Substitutions in a minibinder against a CarD-like protein

The starting design was a 79-residue minibinder set against a CarD-like/TRCF RNAP-interacting domain-containing protein from Bacillota. All structures and binding outcomes here were computed, not measured.

Target: MFKKGDLILYSVHGICKVDDICEKTISHIKKQYYILHPINETNLSISTPVDNDKVAMLELLTKEEAQETLELFKNPGINWIEIDRERSEVYNEIIKQWNRREIVKIANTLMRTKIDLENNGKKFHEKDKKMLLDIQSILFSELAFSLDTTSEEIAKTVNRYVK

Starting design: GVEVPDDFEVEPVPPTRFFKRIYQGEDGNTTYFLKFFDDEIDPEDFVFVERNNGGPYDEPVALDEAVVNRMFELVRAAE

Predicted starting complex, target first:
Amino acid sequence: MFKKGDLILYSVHGICKVDDICEKTISHIKKQYYILHPINETNLSISTPVDNDKVAMLELLTKEEAQETLELFKNPGINWIEIDRERSEVYNEIIKQWNRREIVKIANTLMRTKIDLENNGKKFHEKDKKMLLDIQSILFSELAFSLDTTSEEIAKTVNRYVK
Amino acid sequence: GVEVPDDFEVEPVPPTRFFKRIYQGEDGNTTYFLKFFDDEIDPEDFVFVERNNGGPYDEPVALDEAVVNRMFELVRAAE
């Protein structure tokens, strides 16, 4: 699995460093734990069992994979679902695996829908707005890191591709 | 320590769903978050977060069994 010193993508916290792997007994259960910190929030320490399968922990994209992922924003997104609750359920189910190709499709669709709604004086749904912001925060930070640039530059490029 | 009310009941969009308990350390220097999935308090399936209120940690922080076990006791007592 991962080892001390590795950089990983830890879903809701973005890029984290594995500071340690240690054995602890919590509620009489002895397990191995990852000790992590987000590279951009060094005032946090995060601990979770190494066998936790509820949270995505992934290798970072290579430079080549990150470039390919960035280019995917030129392609069509995912099918829109009109019913807000159904859309949230379907999109969140897809997002759980953090397949970057699928994440790009969702982000693409959300960004284009946001533009269309705002151009027509309509409101972008709050759950969709939060979903988009969370995806952008995590995905753009990884792309920026793997491509040795900034999240701002990634955002500029993506905006050109989806407009 | 003092139990701080949860201020995040809205599920994070991806990839996980959490509910959490927040605990303030006795001296106010540290805030602890014990996060669970699917509204179940499960000692095999959780995320523990420790925040240094004074800024960045100087070195990696060891997982403190006593703190986490105390937090499980407090959460269980509040059920």

The binder's third strand paired with a target strand, with Phe48, Glu50 and Asn52 making backbone hydrogen bonds to target Ser47, Ser45 and Asn43. Binder Phe46 and the helix residues Val68 and Phe72 gathered around target Ile26, while binder Glu44 and Asp45 formed salt bridges with target Lys31 and Lys54.

Trial 1, E11W/P14W/V49T, had a strongly negative predicted effect. Binder Pro14 had rested against target Asp134 and binder Val49 against target Ile46, while position 11 had no stable partner. The variant could not be placed reliably, leaving the cause unresolved.

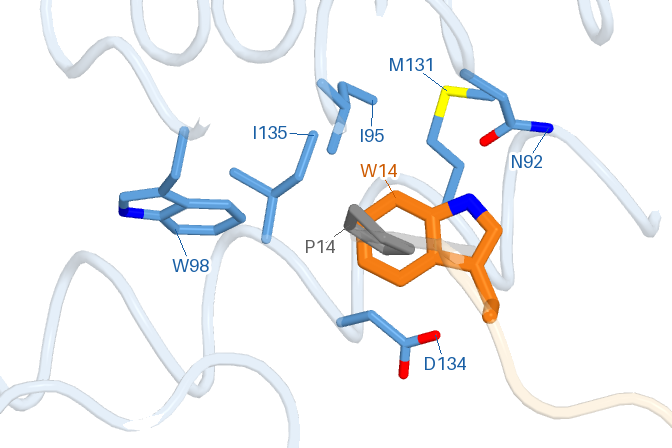
P14W overlaid on the earlier pose near target Ile95, Trp98 and Asp134, with the old side chain gray, the new one orange and target residues blue. Only one of the repeated predictions is pictured each time, with dashes for its possible hydrogen bonds; a bond that most other predictions lack is treated as absent in the text.

Trial 2 made P12E/F46Y/Y57I, and the predicted effect was negative. In the binder's loops, Tyr46 added hydrogen bonds to target Tyr33 and Asn52 but left Ile26. Binder Glu12 gained a backbone bond to target Lys130, and binder Ile57 kept the tyrosine's partners. These contacts did not clearly explain the decline.

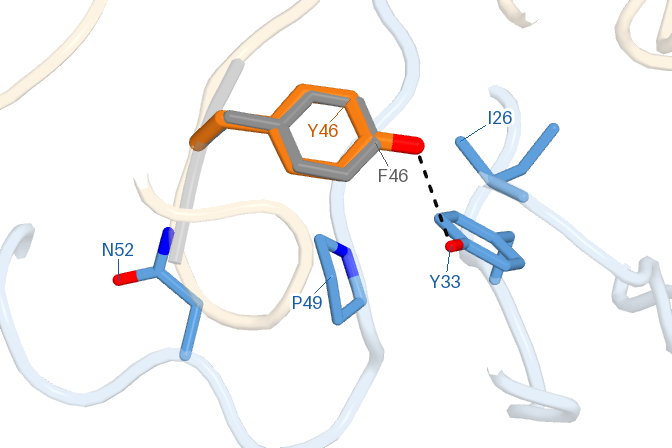
F46Y beside target Ile26, Tyr33, Pro49 and Asn52.

For trial 3, D45S/V68F, the predicted effect was negative. Serine removed the loop's salt bridge to target Lys54, and phenylalanine on the helix only grazed target Ile26, where valine had fitted closely. Either lost charge pairing or poorer nonpolar fit could have been responsible.

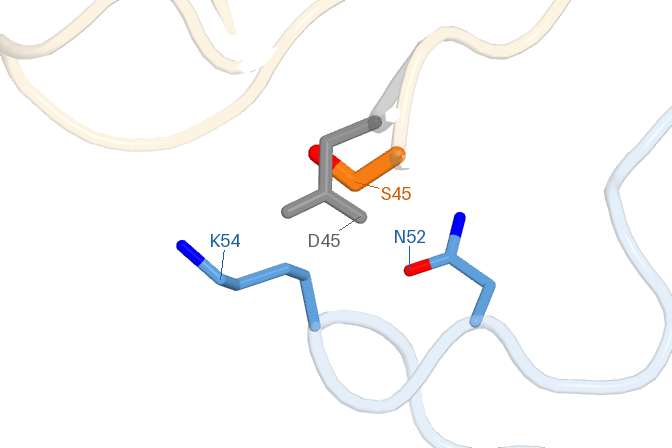
D45S near target Asn52 and Lys54.

Trial 4 introduced P14Y/P60N, with a strongly negative predicted effect. The two loop prolines had lain against target Asp134 and Asp19, respectively, and their replacements made little or no contact. Proline restricts the backbone, so the loops may also have loosened.

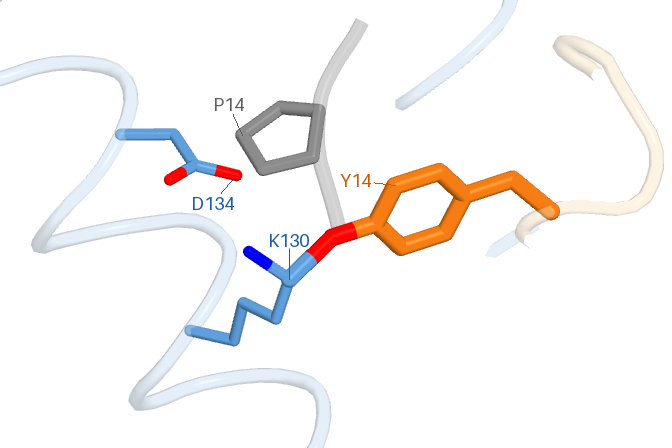
P14Y near target Lys130 and Asp134, with the old binder overlaid on the new pose.

In trial 5, F46Y/G55E/P56S, the predicted effect was strongly negative. Binder Phe46 had met target Ile26, Tyr33 and Pro49, while the Gly55–Pro56 loop lay by target Asn43 and Thr42. No dependable pose emerged; replacing both glycine and proline may have disturbed the loop's shape.

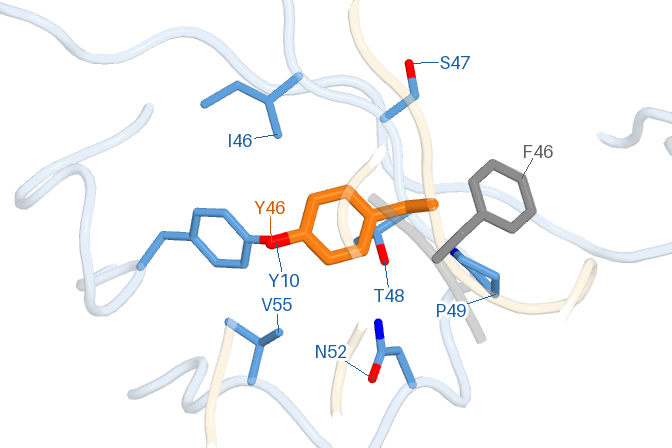
F46Y overlaid on the earlier pose near target Thr48, Pro49 and Asn52.

Trial 6, P56K/E65A, also gave a strongly negative predicted effect. It removed the proline beside target Thr42 and a helix glutamate that lay along target Lys24 to Ile26 and hydrogen-bonded to the Thr25 backbone. Alanine's side chain cannot make that bond, though the variant's placement was too uncertain to show what happened.

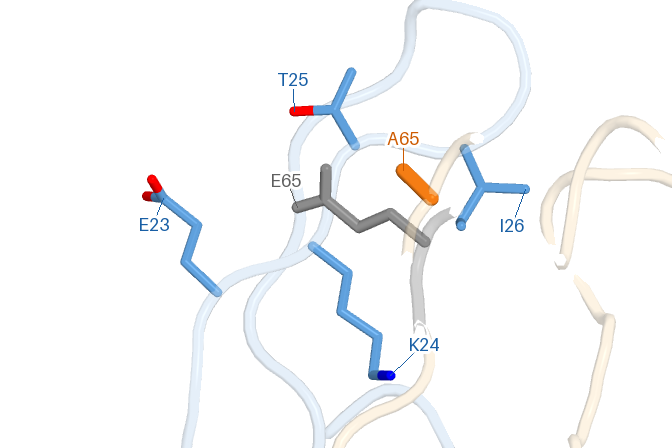
E65A beside target Lys24, Thr25 and Ile26.

Trial 7 made F46A/F48L, and the predicted effect was positive. Alanine largely withdrew from target Ile26 and Tyr33, but binder Leu48 reached both while keeping its strand bond to target Ser47. The smaller neighbour may have made room for leucine. Elsewhere, binder Arg17 gained a hydrogen bond to target Asn92 and a salt bridge to Asp134. This variant replaced the starting design as the current lead.

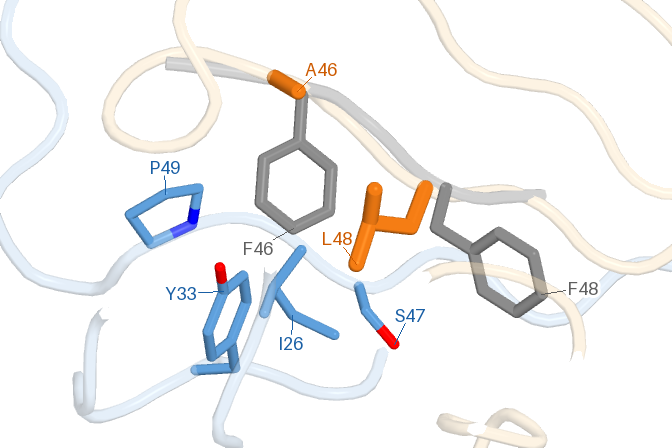
F46A/F48L with target Ile26, Tyr33, Ser47 and Pro49.

The predicted effect of trial 8, V47E/N69F, was strongly negative. Glu47 on the binder strand gained a hydrogen bond to target Tyr10, but phenylalanine could not reproduce the helix asparagine's bonds to the target backbone at Thr25 and Ser27. Binder Arg17 also lost its polar links, and these losses plausibly outweighed the gain.

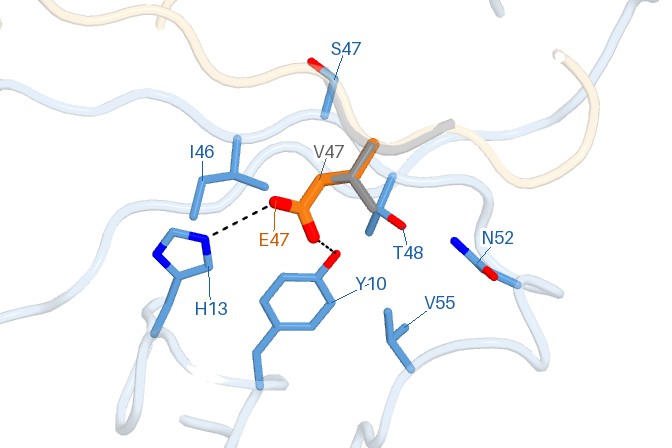
V47E near target Tyr10, Ile46 and Thr48.

Trial 9, R17T/F37Y/E50I, was about neutral in predicted effect. Binder Thr17 exchanged the salt bridge to target Asp134 for a hydrogen bond and left Asn92. Binder Tyr37 added a hydrogen bond to target Tyr10, and binder Ile50 preserved the backbone pairing with target Ser45. Gains and losses may have cancelled, and the current lead stayed.

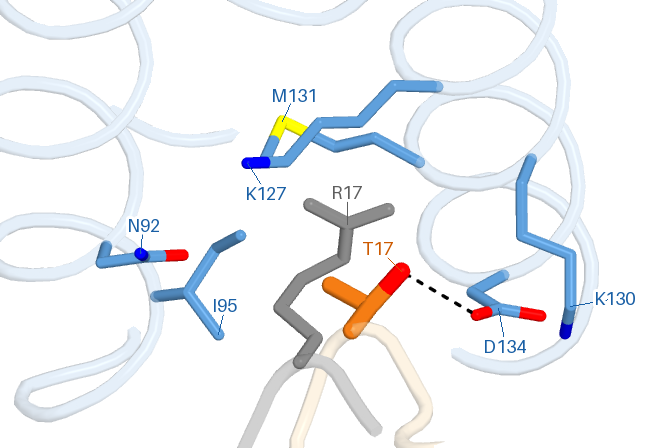
R17T near target Asn92, Met131 and Asp134.

With F18V/R51Y in trial 10, the predicted effect was strongly negative. The binder's Phe18 had reached from its loop to target Val12, Ile95 and Lys96; the shorter valine held none of them. Binder Tyr51 retained contact with target Leu44, suggesting that the lost ring, along with neighbouring Arg17's lost bonds, mattered more.

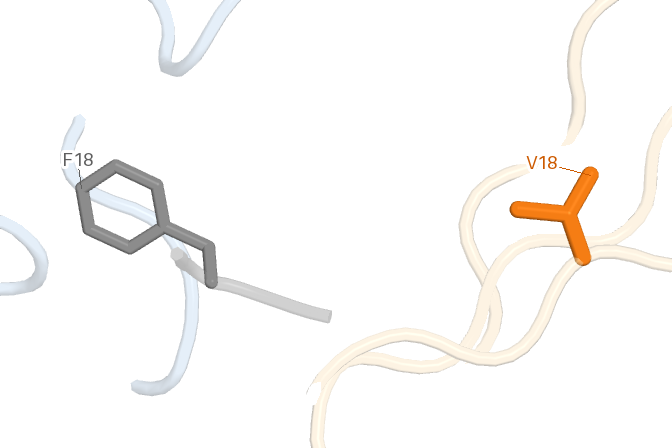
F18V, with the old binder overlaid on the new pose and no target residue near enough to draw.

Trial 11 tested R17E/A46R, and its predicted effect was strongly negative. No reliable pose was found. In the earlier arrangement, glutamate would have faced a like charge at target Asp134, and arginine would have brought bulk and charge near target Tyr33 and Pro49, so either could have hurt.

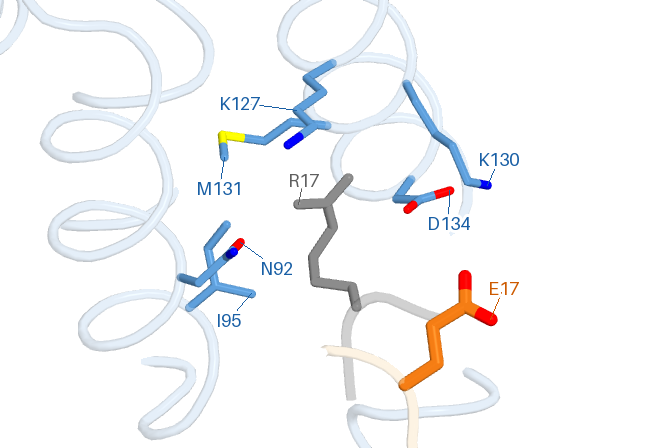
R17E overlaid on the earlier pose near target Asn92, Met131 and Asp134.

Trial 12, D27I/A46F/Y57F, had a positive predicted effect. The restored binder Phe46 took back target Ile26 and Tyr33 from binder Leu48 and regained a backbone bond to target Thr48. Binder Phe57, lacking the hydroxyl, kept its contacts with target Thr42 to Leu44 and added Ser45. Binder position 27 had no stable target contact before or after. No substitution could be credited alone, and all were carried into the current lead.

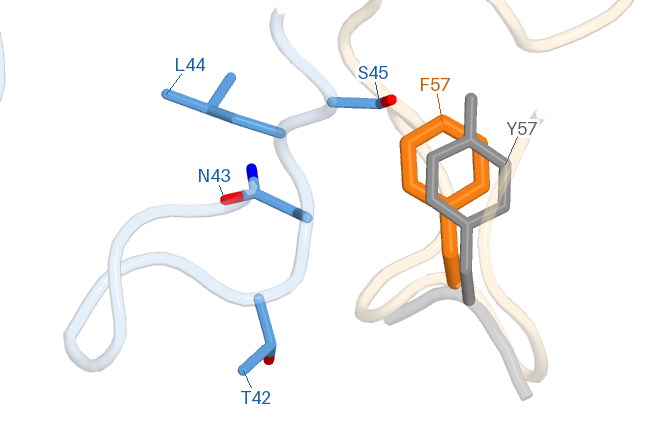
Y57F beside target Thr42, Asn43, Leu44 and Ser45.

For trial 13, R17N/F18Y/V47D, the predicted effect was negative. Binder Asn17 lost the salt bridge to target Asp134, and binder Tyr18 bonded to target Ser11 but left Val55 and Ile95. Binder Asp47 added hydrogen bonds to target Tyr10 and Thr48. The new polar contacts apparently did not repay the lost charge pairing and nonpolar burial.

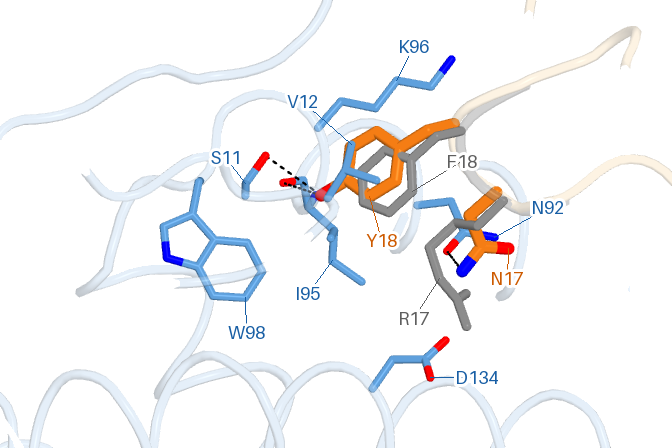
R17N/F18Y near target Ser11, Val12, Asn92 and Asp134.

Trial 14 introduced P43T/F57T, with a negative predicted effect. Binder Thr43 kept target Ser27 but lost Ile29, and binder Thr57 no longer held the target stretch from Thr42 to Ser45. Threonine may have offered too little nonpolar surface in either loop.

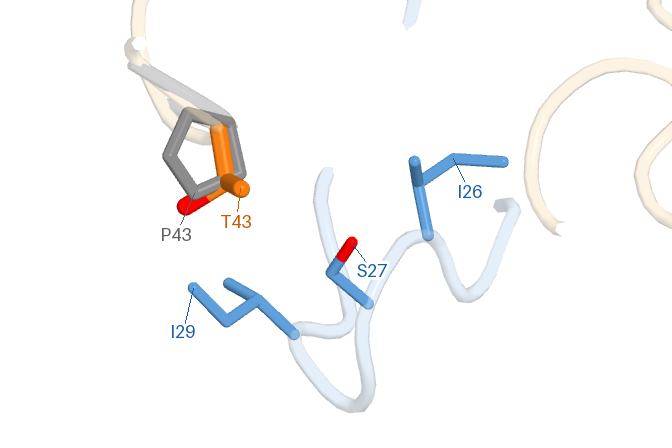
P43T beside target Ile26, Ser27 and Ile29.

In trial 15, E44R/P60K, the predicted effect was essentially neutral. Binder Arg44 lay against target Ile29 and Lys31 despite the charge reversal, suggesting that an acid was dispensable there. Binder Lys60 left target Asp19, but the adjacent binder Glu59 took up that contact. Neither substitution was kept.

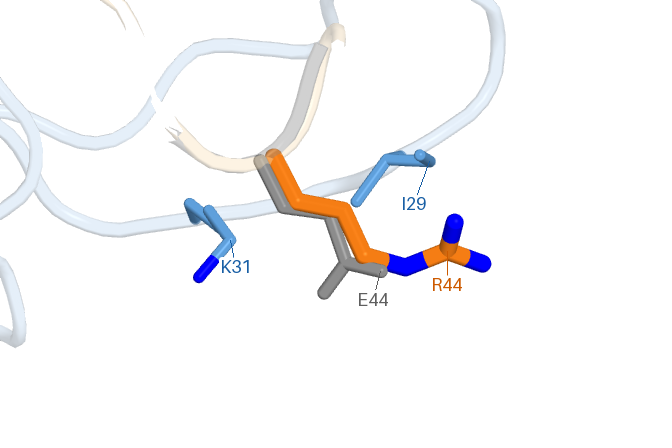
E44R beside target Ile29 and Lys31.

The best design came from trial 12. It differed from the start by D27I/F48L/Y57F, with a strongly positive overall predicted effect and a confidently modelled interface.

Final design: GVEVPDDFEVEPVPPTRFFKRIYQGEIGNTTYFLKFFDDEIDPEDFVLVERNNGGPFDEPVALDEAVVNRMFELVRAAE

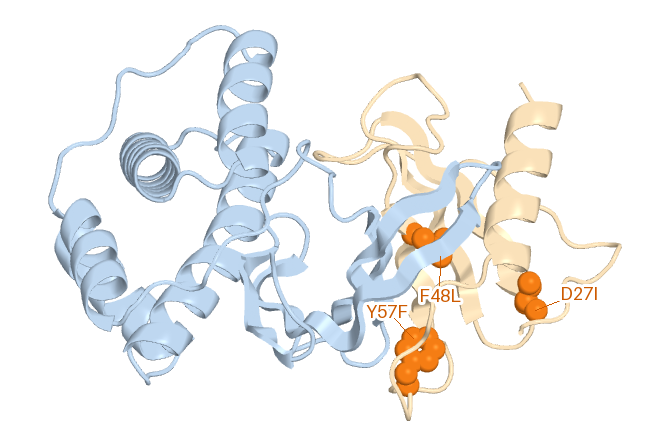
The final complex, with the target pale blue, the binder pale orange and side chains that differ from the start as orange spheres.

The predictions favor a binder strand paired with target Asn43 to Ser47, flanked by nonpolar contacts: binder Phe46 with Leu48 behind it near target Ile26 and Tyr33, binder Phe57 along target Asn43 to Ser45, and binder Phe18 against target Val12 and Ile95. They also favor binder Arg17 and Asp45 opposite target Asp134 and Lys54, and binder Glu65 and Asn69 bonding to the target backbone around Thr25. Binder positions 37, 44, 50 and 60 tolerated some change, and Thr17 and Ala46 were accommodated. Because substitutions always came in groups, the cautions are tentative: avoid an acid at binder position 17 or 47, a small side chain at 18 or 57, tyrosine or arginine at 46, phenylalanine at 68 or 69, and loss of the prolines at 14 and 56.